# Fitting a minibinder to a Paracoccus phosphonate metabolism protein

This site on a putative phosphonate metabolism protein from Paracoccus mixes exposed hydrophobic side chains with an arginine-rich stretch and an acidic patch. A binder has to cover the greasy surface while accommodating charges of both signs. All structures and outcomes here came from computation rather than experiment.

Target sequence: MDAYRRFAIYYTPPPGEFADFGASWLGWDPRSVRAVAQPEISGLDPGRITQAPRKYGFHATLKAPFRLHPDRRAEGLEAAVRAVAGRLSPVTLSGLKLSRIGSFLALTPQGDPAALNRLAGEIVTGLDDWRAPLSDAEIARRRPESLSAMQRRYLDKWGYPYVLDEFRFHMTLTGPLDASDAQTVRAALVPRLALLPEPFVIDAISLVGEAGDGRFHLIRRIAL

Starting minibinder, 88 residues: SELEELVDLALDADKRDEFIEKLNNASPELVSELLDYMLEHPEEFFGIEPLDISQIFGAISEMAEKTPENKAKMKELIRKYNEYMEKN

Structure prediction before any mutation:
């Protein structure tokens, strides 16, 4: 059995064209655990512009990667995720849109995200007993002195600063880009936006694992 | 100095809106000074959480587009950041 360094709970698309687009665009498919050929982008290197998100695969974070609590066994984690999923309902939004979040491009929700935010919050809090406390090195790497006061509190309490009312659902498509490169990449993405789901439905959550090489693998997609 | 104030604002996540407002009013020369500082002191910035550094980079990049020199500096800053992230 492969030993995973960390686990996370992601939204991942169901099998189909949307999932295949994401795997090809990023160059990594956590479903099949393989690299995927990327499209050409005139004047840019797709490998470089997607390097930052690639290891995660095409996803949105619901619960950020965590080390398993030392008192827990990995064999029990899937059942715990199913128990949390059983207390949740599917979320329907009107769609997804291509957005620039600071320096990177991502897909973000169209419509009122309140139910989606509650879903993510329930997953974070409902599985917190499975998370190991952060080590001093892990805390230092997150540079708590540069976080807002609320983000720092959340880092201490939940192991990640962008949770609860700091949570923002997004599906990352690129690493940092300057404004002109962002415009070029946006233009390359426009023809592919026909693949975006309308409506956007979250009817499953995905248990994923970080392998020794830092690449994430889909362990199980769990229905809500 | 204006540069020191701008750097202090960039490093404080609670003051992101103030940083963006001050940066949007900055001259191309001040933007150039900020980019030079960040290129010379990557250790002060590159460890910042990705969502926070993304806001900083996005705001600077919008201003840097105004001159070819600052645009080139911004591209170099992003290149150095990606090297840092690849190793860390």
């Amino acid at each position: 059995m492969d030993a995973y360094r960390r686990f996370a709970i992601y939204y991942t698309p169901p099998p189909g064209e949307f999932a295949d687009f994401g795997a090809s665009w990023l160059g990594w498919d956590p479903r099949s655990v393989r690299a995927v050929a990327q499209p050409e982008i005139s004047g840019l290197d797709p490998g470089r512009i997607t390097q930052a998100p690639r290891k995660y695969g095409f996803h949105a974070t619901l619960k950020a990667p965590f080390r398993l609590h030392p008192d827990r066994r990995a064999e029990g984690l899937e059942a715990a995720v199913r128990a949390v999923a059983g207390r949740l309902s599917p979320v329907t939004l009107s769609g997804l849109k291509l957005s620039r979040i600071g320096s990177f491009l991502a897909l973000t929700p169209q419509g009122d995200p309140a139910a989606l935010n509650r879903l993510a919050g329930e997953i974070v809090t409902g599985l917190d007993d499975w998370r190991a406390p952060l080590s001093d090195a892990e805390i230092a790497r997150r540079r708590p002195e540069s976080l807002s006061a609320m983000q720092r509190r959340y880092l201490d309490k939940w192991g990640y600063p962008y949770v609860l009312d700091e949570f923002r659902f997004h599906m990352t498509l690129t690493g940092p880009l300057d404004a002109s490169d962002a415009q070029t990449v946006r233009a390359a993405l426009v023809p592919r936006l026909a693949l975006l789901p309308e409506p956007f439905v979250i009817d499953a959550i995905s248990l994923v694992g970080e392998a020794g090489d830092g690449r994430f693998h889909l362990i199980r997609r769990i229905a809500l | 100095s204006e540069l020191e104030e701008l750097v202090d604002l960039a490093l404080d996540a609670d003051k992101r809106d103030e940083f963006i407002e001050k940066l949007n009013n900055a001259s191309p020369e001040l933007v150039s000074e900020l980019l030079d500082y960040m290129l010379e002191h990557p250790e002060e910035f590159f460890g910042i959480e990705p969502l926070d550094i993304s806001q900083i980079f996005g705001a600077i990049s919008e201003m840097a587009e105004k001159t070819p020199e600052n645009k080139a500096k911004m591209k170099e800053l992003i290149r150095k950041y990606n090297e840092y992230m690849e190793k860390n």

Every swap was made in the binder, and each design was compared with its parent, the best design up to that point.

## The charged patches and their neighbours

The first design combined Glu44 to Trp, Gly47 to Gln and Lys75 to Arg, and came out behind in the prediction. Trp44 only grazed target Arg143, as the glutamate had, while Gln47 settled against it. Arg75 kept the lysine's salt bridges to target Asp178 and Asp181 but also lay near target Arg48, so repulsion may have contributed.

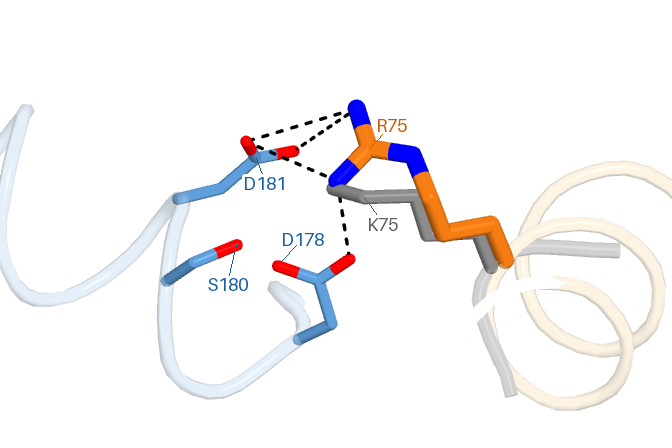
Lys75 to Arg, with the old side chain gray, the new one orange, and target Asp178, Ser180 and Asp181 blue. Only one of the repeated predictions is pictured each time, with dashes for its possible hydrogen bonds; only those that persist from model to model count as bonds in the text.

Glu44 to Lys, Glu49 to Asn and Glu65 to Arg together gave a large predicted loss. The binder could no longer be placed reliably. In the parent, loop residue Glu49 had paired with target Arg142 and rested against Pro161 and Tyr162. Losing that pairing while making the binder much more positive plausibly hurt.

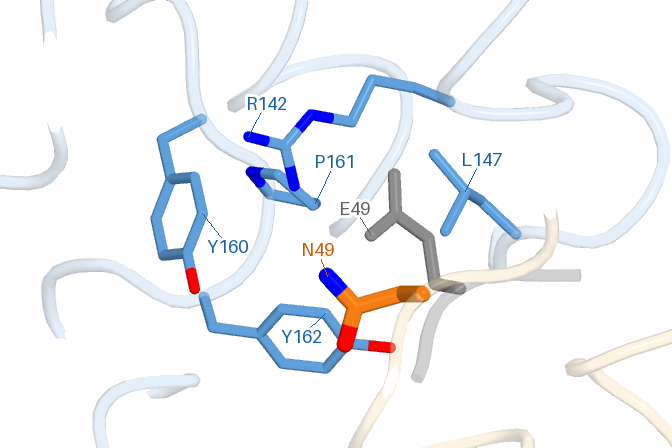
Glu49 to Asn beside target Arg142, Pro161 and Tyr162.

With Ile78 to Lys alone, the design was expected to be a weaker binder. From helix 5, the isoleucine had covered target Pro176, Leu177 and Asp178, whereas lysine kept only Pro176. A flexible, charged side chain probably filled this spot less well than a branched hydrocarbon.

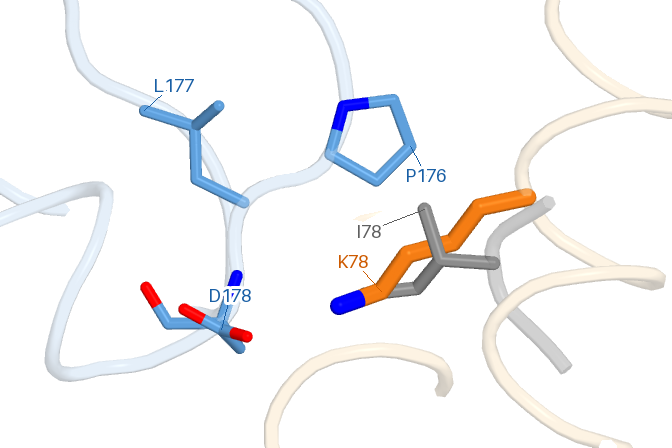
Ile78 to Lys next to target Pro176, Leu177 and Asp178.

Asp14 to His, Gly47 to Gln and Glu65 to Ile made the design far less likely to bind, by the model. No trustworthy bound arrangement emerged, leaving the cause unclear. The parent's Asp14 had touched target Ser148 and hydrogen-bonded to the Ala149 backbone, while its Glu65 had leaned on target Ala179.

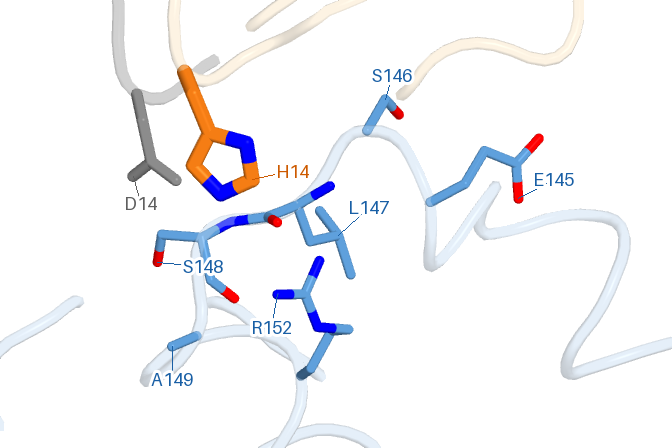
Asp14 to His near target Leu147, Ser148 and Ala149.

## The aromatic patch and the loops around it

Leu51 to Phe with Gln55 to Tyr, both in helix 4, came out ahead in the prediction. Phe51 retained the leucine's contacts with target Phe104, Tyr162 and His170, and added Ile101 and Arg168. Tyr55 lay against target Ile101 and Gly102, which glutamine had hardly reached. The broad rings probably buried more surface, though neither swap was tested alone. This design became the parent.

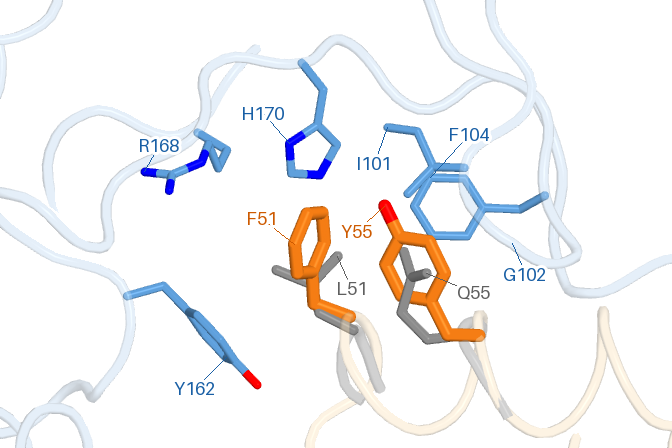
Leu51 to Phe and Gln55 to Tyr among target Ile101, Gly102, Phe104, Tyr162, Arg168 and His170.

Ala13 to Phe, Phe57 to Tyr and Glu86 to Gln produced a predicted loss. Phe13 added packing and a backbone hydrogen bond with target Ser146, and Tyr57 stayed on target Pro176. However, Gln86 lost the hydrogen bond to target Gln51, binder Phe51 left target Tyr162, and binder Lys71 released target Ser180. Those losses may have outweighed the additions.

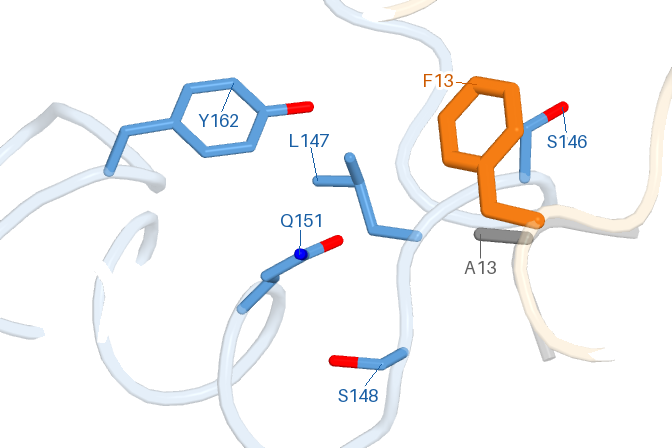
Ala13 to Phe alongside target Ser146, Leu147 and Ser148.

The single loop swap Ile48 to Leu brought a predicted gain and was carried forward. Both isomers merely brushed target Arg143 and Ser146, so direct packing did not explain it. New hydrogen bonds ran from the backbones of binder Leu11 and Glu43 to target Ser146 and Arg143, respectively, suggesting that leucine helped the surrounding chain settle.

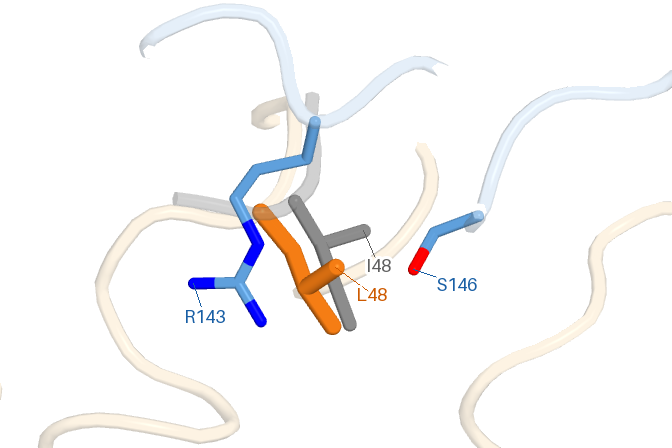
Ile48 to Leu with target Arg143 and Ser146.

Leu48 to Glu, Glu49 to Asp and Ser54 to Gly left the prediction about level, so the parent stayed. The shorter Asp49 lost the salt bridge to target Arg142, but Glu48 paired with both Arg141 and Arg142, perhaps compensating. Gly54 gave up serine's side-chain hydrogen bonds and its contact with target Phe104, while keeping the backbone's bonds to target Ser103.

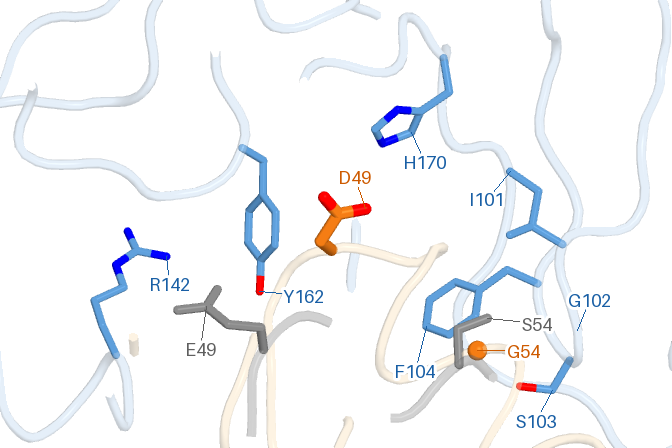
Ser54 to Gly and Glu49 to Asp with target Ser103, Phe104, Arg142 and Tyr162.

A design carrying Pro50 to Tyr, Tyr55 to Trp and Ile78 to Lys fell behind in the prediction. Unlike proline, Tyr50 packed broadly, including on target Ile101, Phe104 and His170. But the binder shifted, Trp55 only skimmed target Ile101 and Gly102, and binder Glu49 lost its salt bridge. Lys78, already unfavorable alone, traded target Leu177 and Asp178 for Pro176.

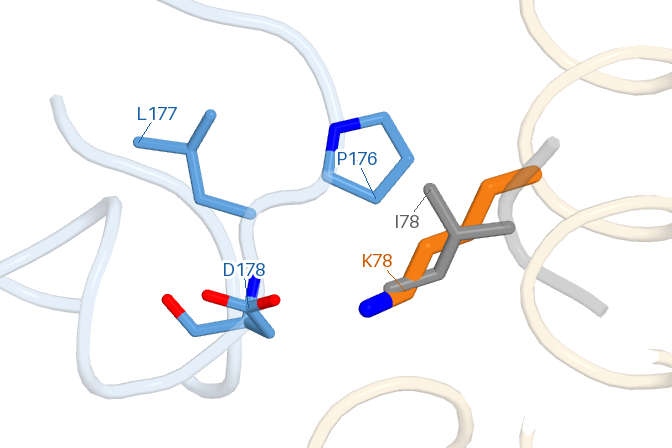
Ile78 to Lys shown with target Pro176, Leu177 and Asp178.

## Along the face of helix 4

Asp14 to Ala, Gly58 to Tyr and Glu65 to Gln made little predicted difference and were not kept. Tyr58 spread over target Arg100, Gly102 and Ser103, where glycine had offered almost nothing. Meanwhile, Ala14 lost target Ser148, Gln65 loosened from target Ala179, and binder Glu62 lost its salt bridge to Arg100. These changes may have cancelled out.

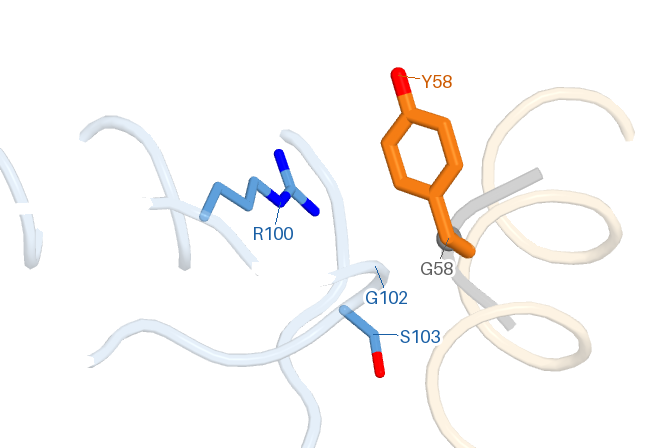
Gly58 to Tyr beside target Arg100, Gly102 and Ser103.

With Asp14 to Glu, Asp52 to His and Ser54 to Ala, the design was expected to be a stronger binder and became the parent. Glu14 still touched target Ser148, and His52 remained peripheral. Ala54 shed the hydroxyl's hydrogen bonds but kept a backbone bond to target Ser103 and packing against Phe104. Alanine may be cheaper to bury than serine, but no new contact explained the gain, and binder Tyr55 even lost its packing.

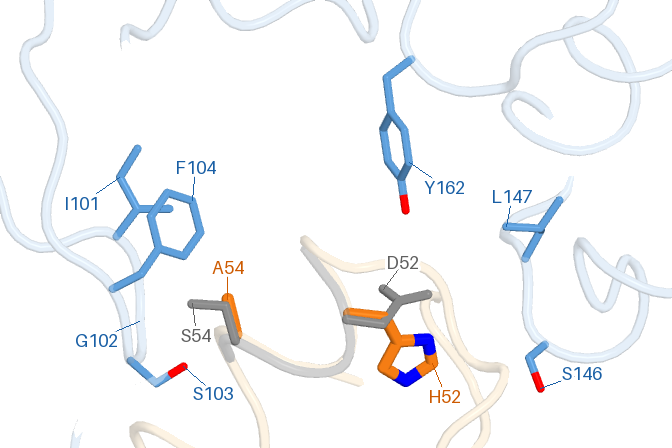
Ser54 to Ala and Asp52 to His near target Ser103, Phe104, Ser146 and Tyr162.

## Helix 5 and the rim

Ile78 to Val with Glu86 to Asn roughly tied with the parent in the prediction and was set aside. Valine held target Leu177 but no longer reached Pro176 or Asp178, while position 86 remained in marginal contact with target Gln51. Both Lys78 designs had lost Leu177, so nonpolar contact there may be what mattered.

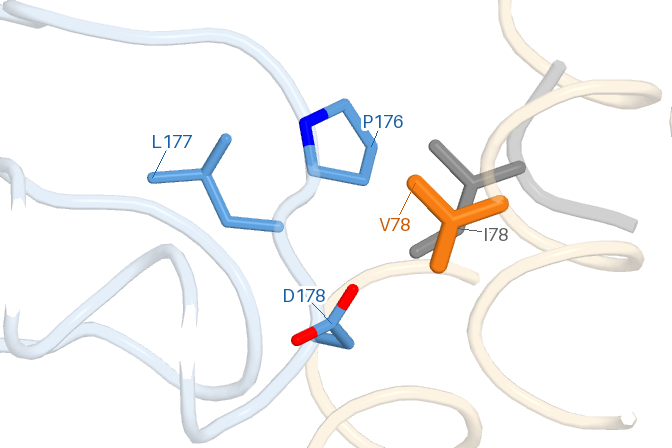
Ile78 to Val facing target Pro176, Leu177 and Asp178.

Phe45 to Trp plus Glu86 to Lys came out far behind in the prediction. Either ring at position 45 scarcely met target Arg143, and Lys86 gained packing against target Gln51. The contacts did not account for the drop.

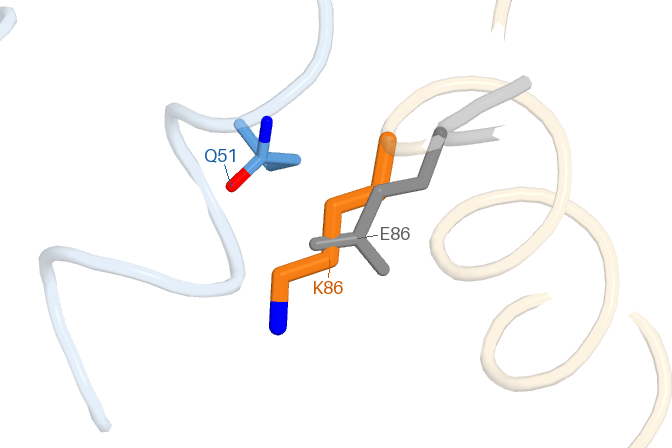
Glu86 to Lys beside target Gln51.

Glu14 to Ile and Glu44 to Gln resulted in a large predicted loss. Ile14 stayed against target Ser148, but Gln44 lost a backbone hydrogen bond to target Arg143. Removing negative charge near the target's arginines may also have mattered.

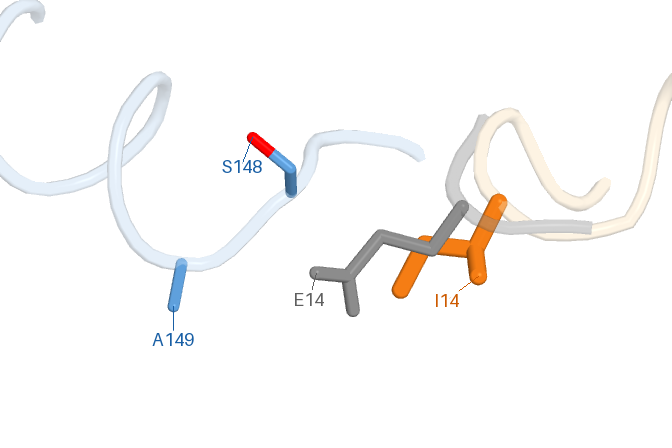
Glu14 to Ile next to target Ser148 and Ala149.

After Gly58 to Thr, Glu65 to Asn and Lys75 to Asn, the model rated the design far less likely to bind. It found no dependable placement for the binder. Short, neutral asparagine could not reproduce Lys75's salt bridges to target Asp178 and Asp181, a plausible cause, although the other swaps may have shared the blame.

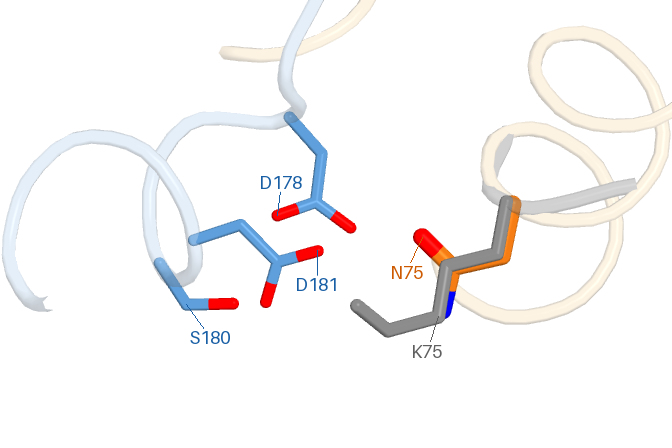
Lys75 to Asn, laid onto the parent's pose, with target Asp178, Ser180 and Asp181.

## The interface as a whole

The best design carried Asp14 to Glu, Ile48 to Leu, Leu51 to Phe, Asp52 to His, Ser54 to Ala and Gln55 to Tyr. It came out far ahead of the start in the prediction, with a confidently modelled interface.

Final sequence: SELEELVDLALDAEKRDEFIEKLNNASPELVSELLDYMLEHPEEFFGLEPFHIAYIFGAISEMAEKTPENKAKMKELIRKYNEYMEKN

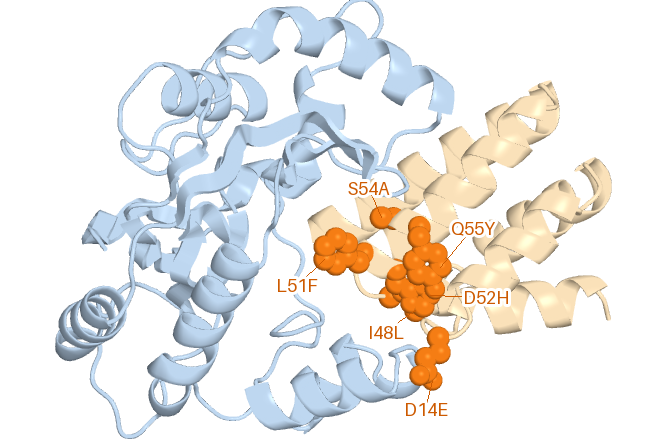
The final complex, with the target pale blue, the binder pale orange and the swapped side chains as orange spheres.

The predictions favored a nonpolar centre: aromatic Phe51, introduced with Tyr55, against target Ile101, Tyr162 and His170, and a small residue at binder position 54 with its backbone bonded to target Ser103. Binder Phe57 and Tyr81 covered target Pro176, and a branched hydrophobic residue at 78 met target Leu177. In the binder's loop, leucine was preferred to isoleucine at 48.

Around that centre, they favored complementary charges: binder Glu49 or a neighbouring acid for target Arg142, and binder Lys75 for target Asp178 and Asp181. The clearest thing to avoid was lysine at 78. Every design replacing binder Glu44 or Lys75 also fell behind, though always with other swaps present, and extra bulk brought no predicted gain when existing polar contacts were lost along with it.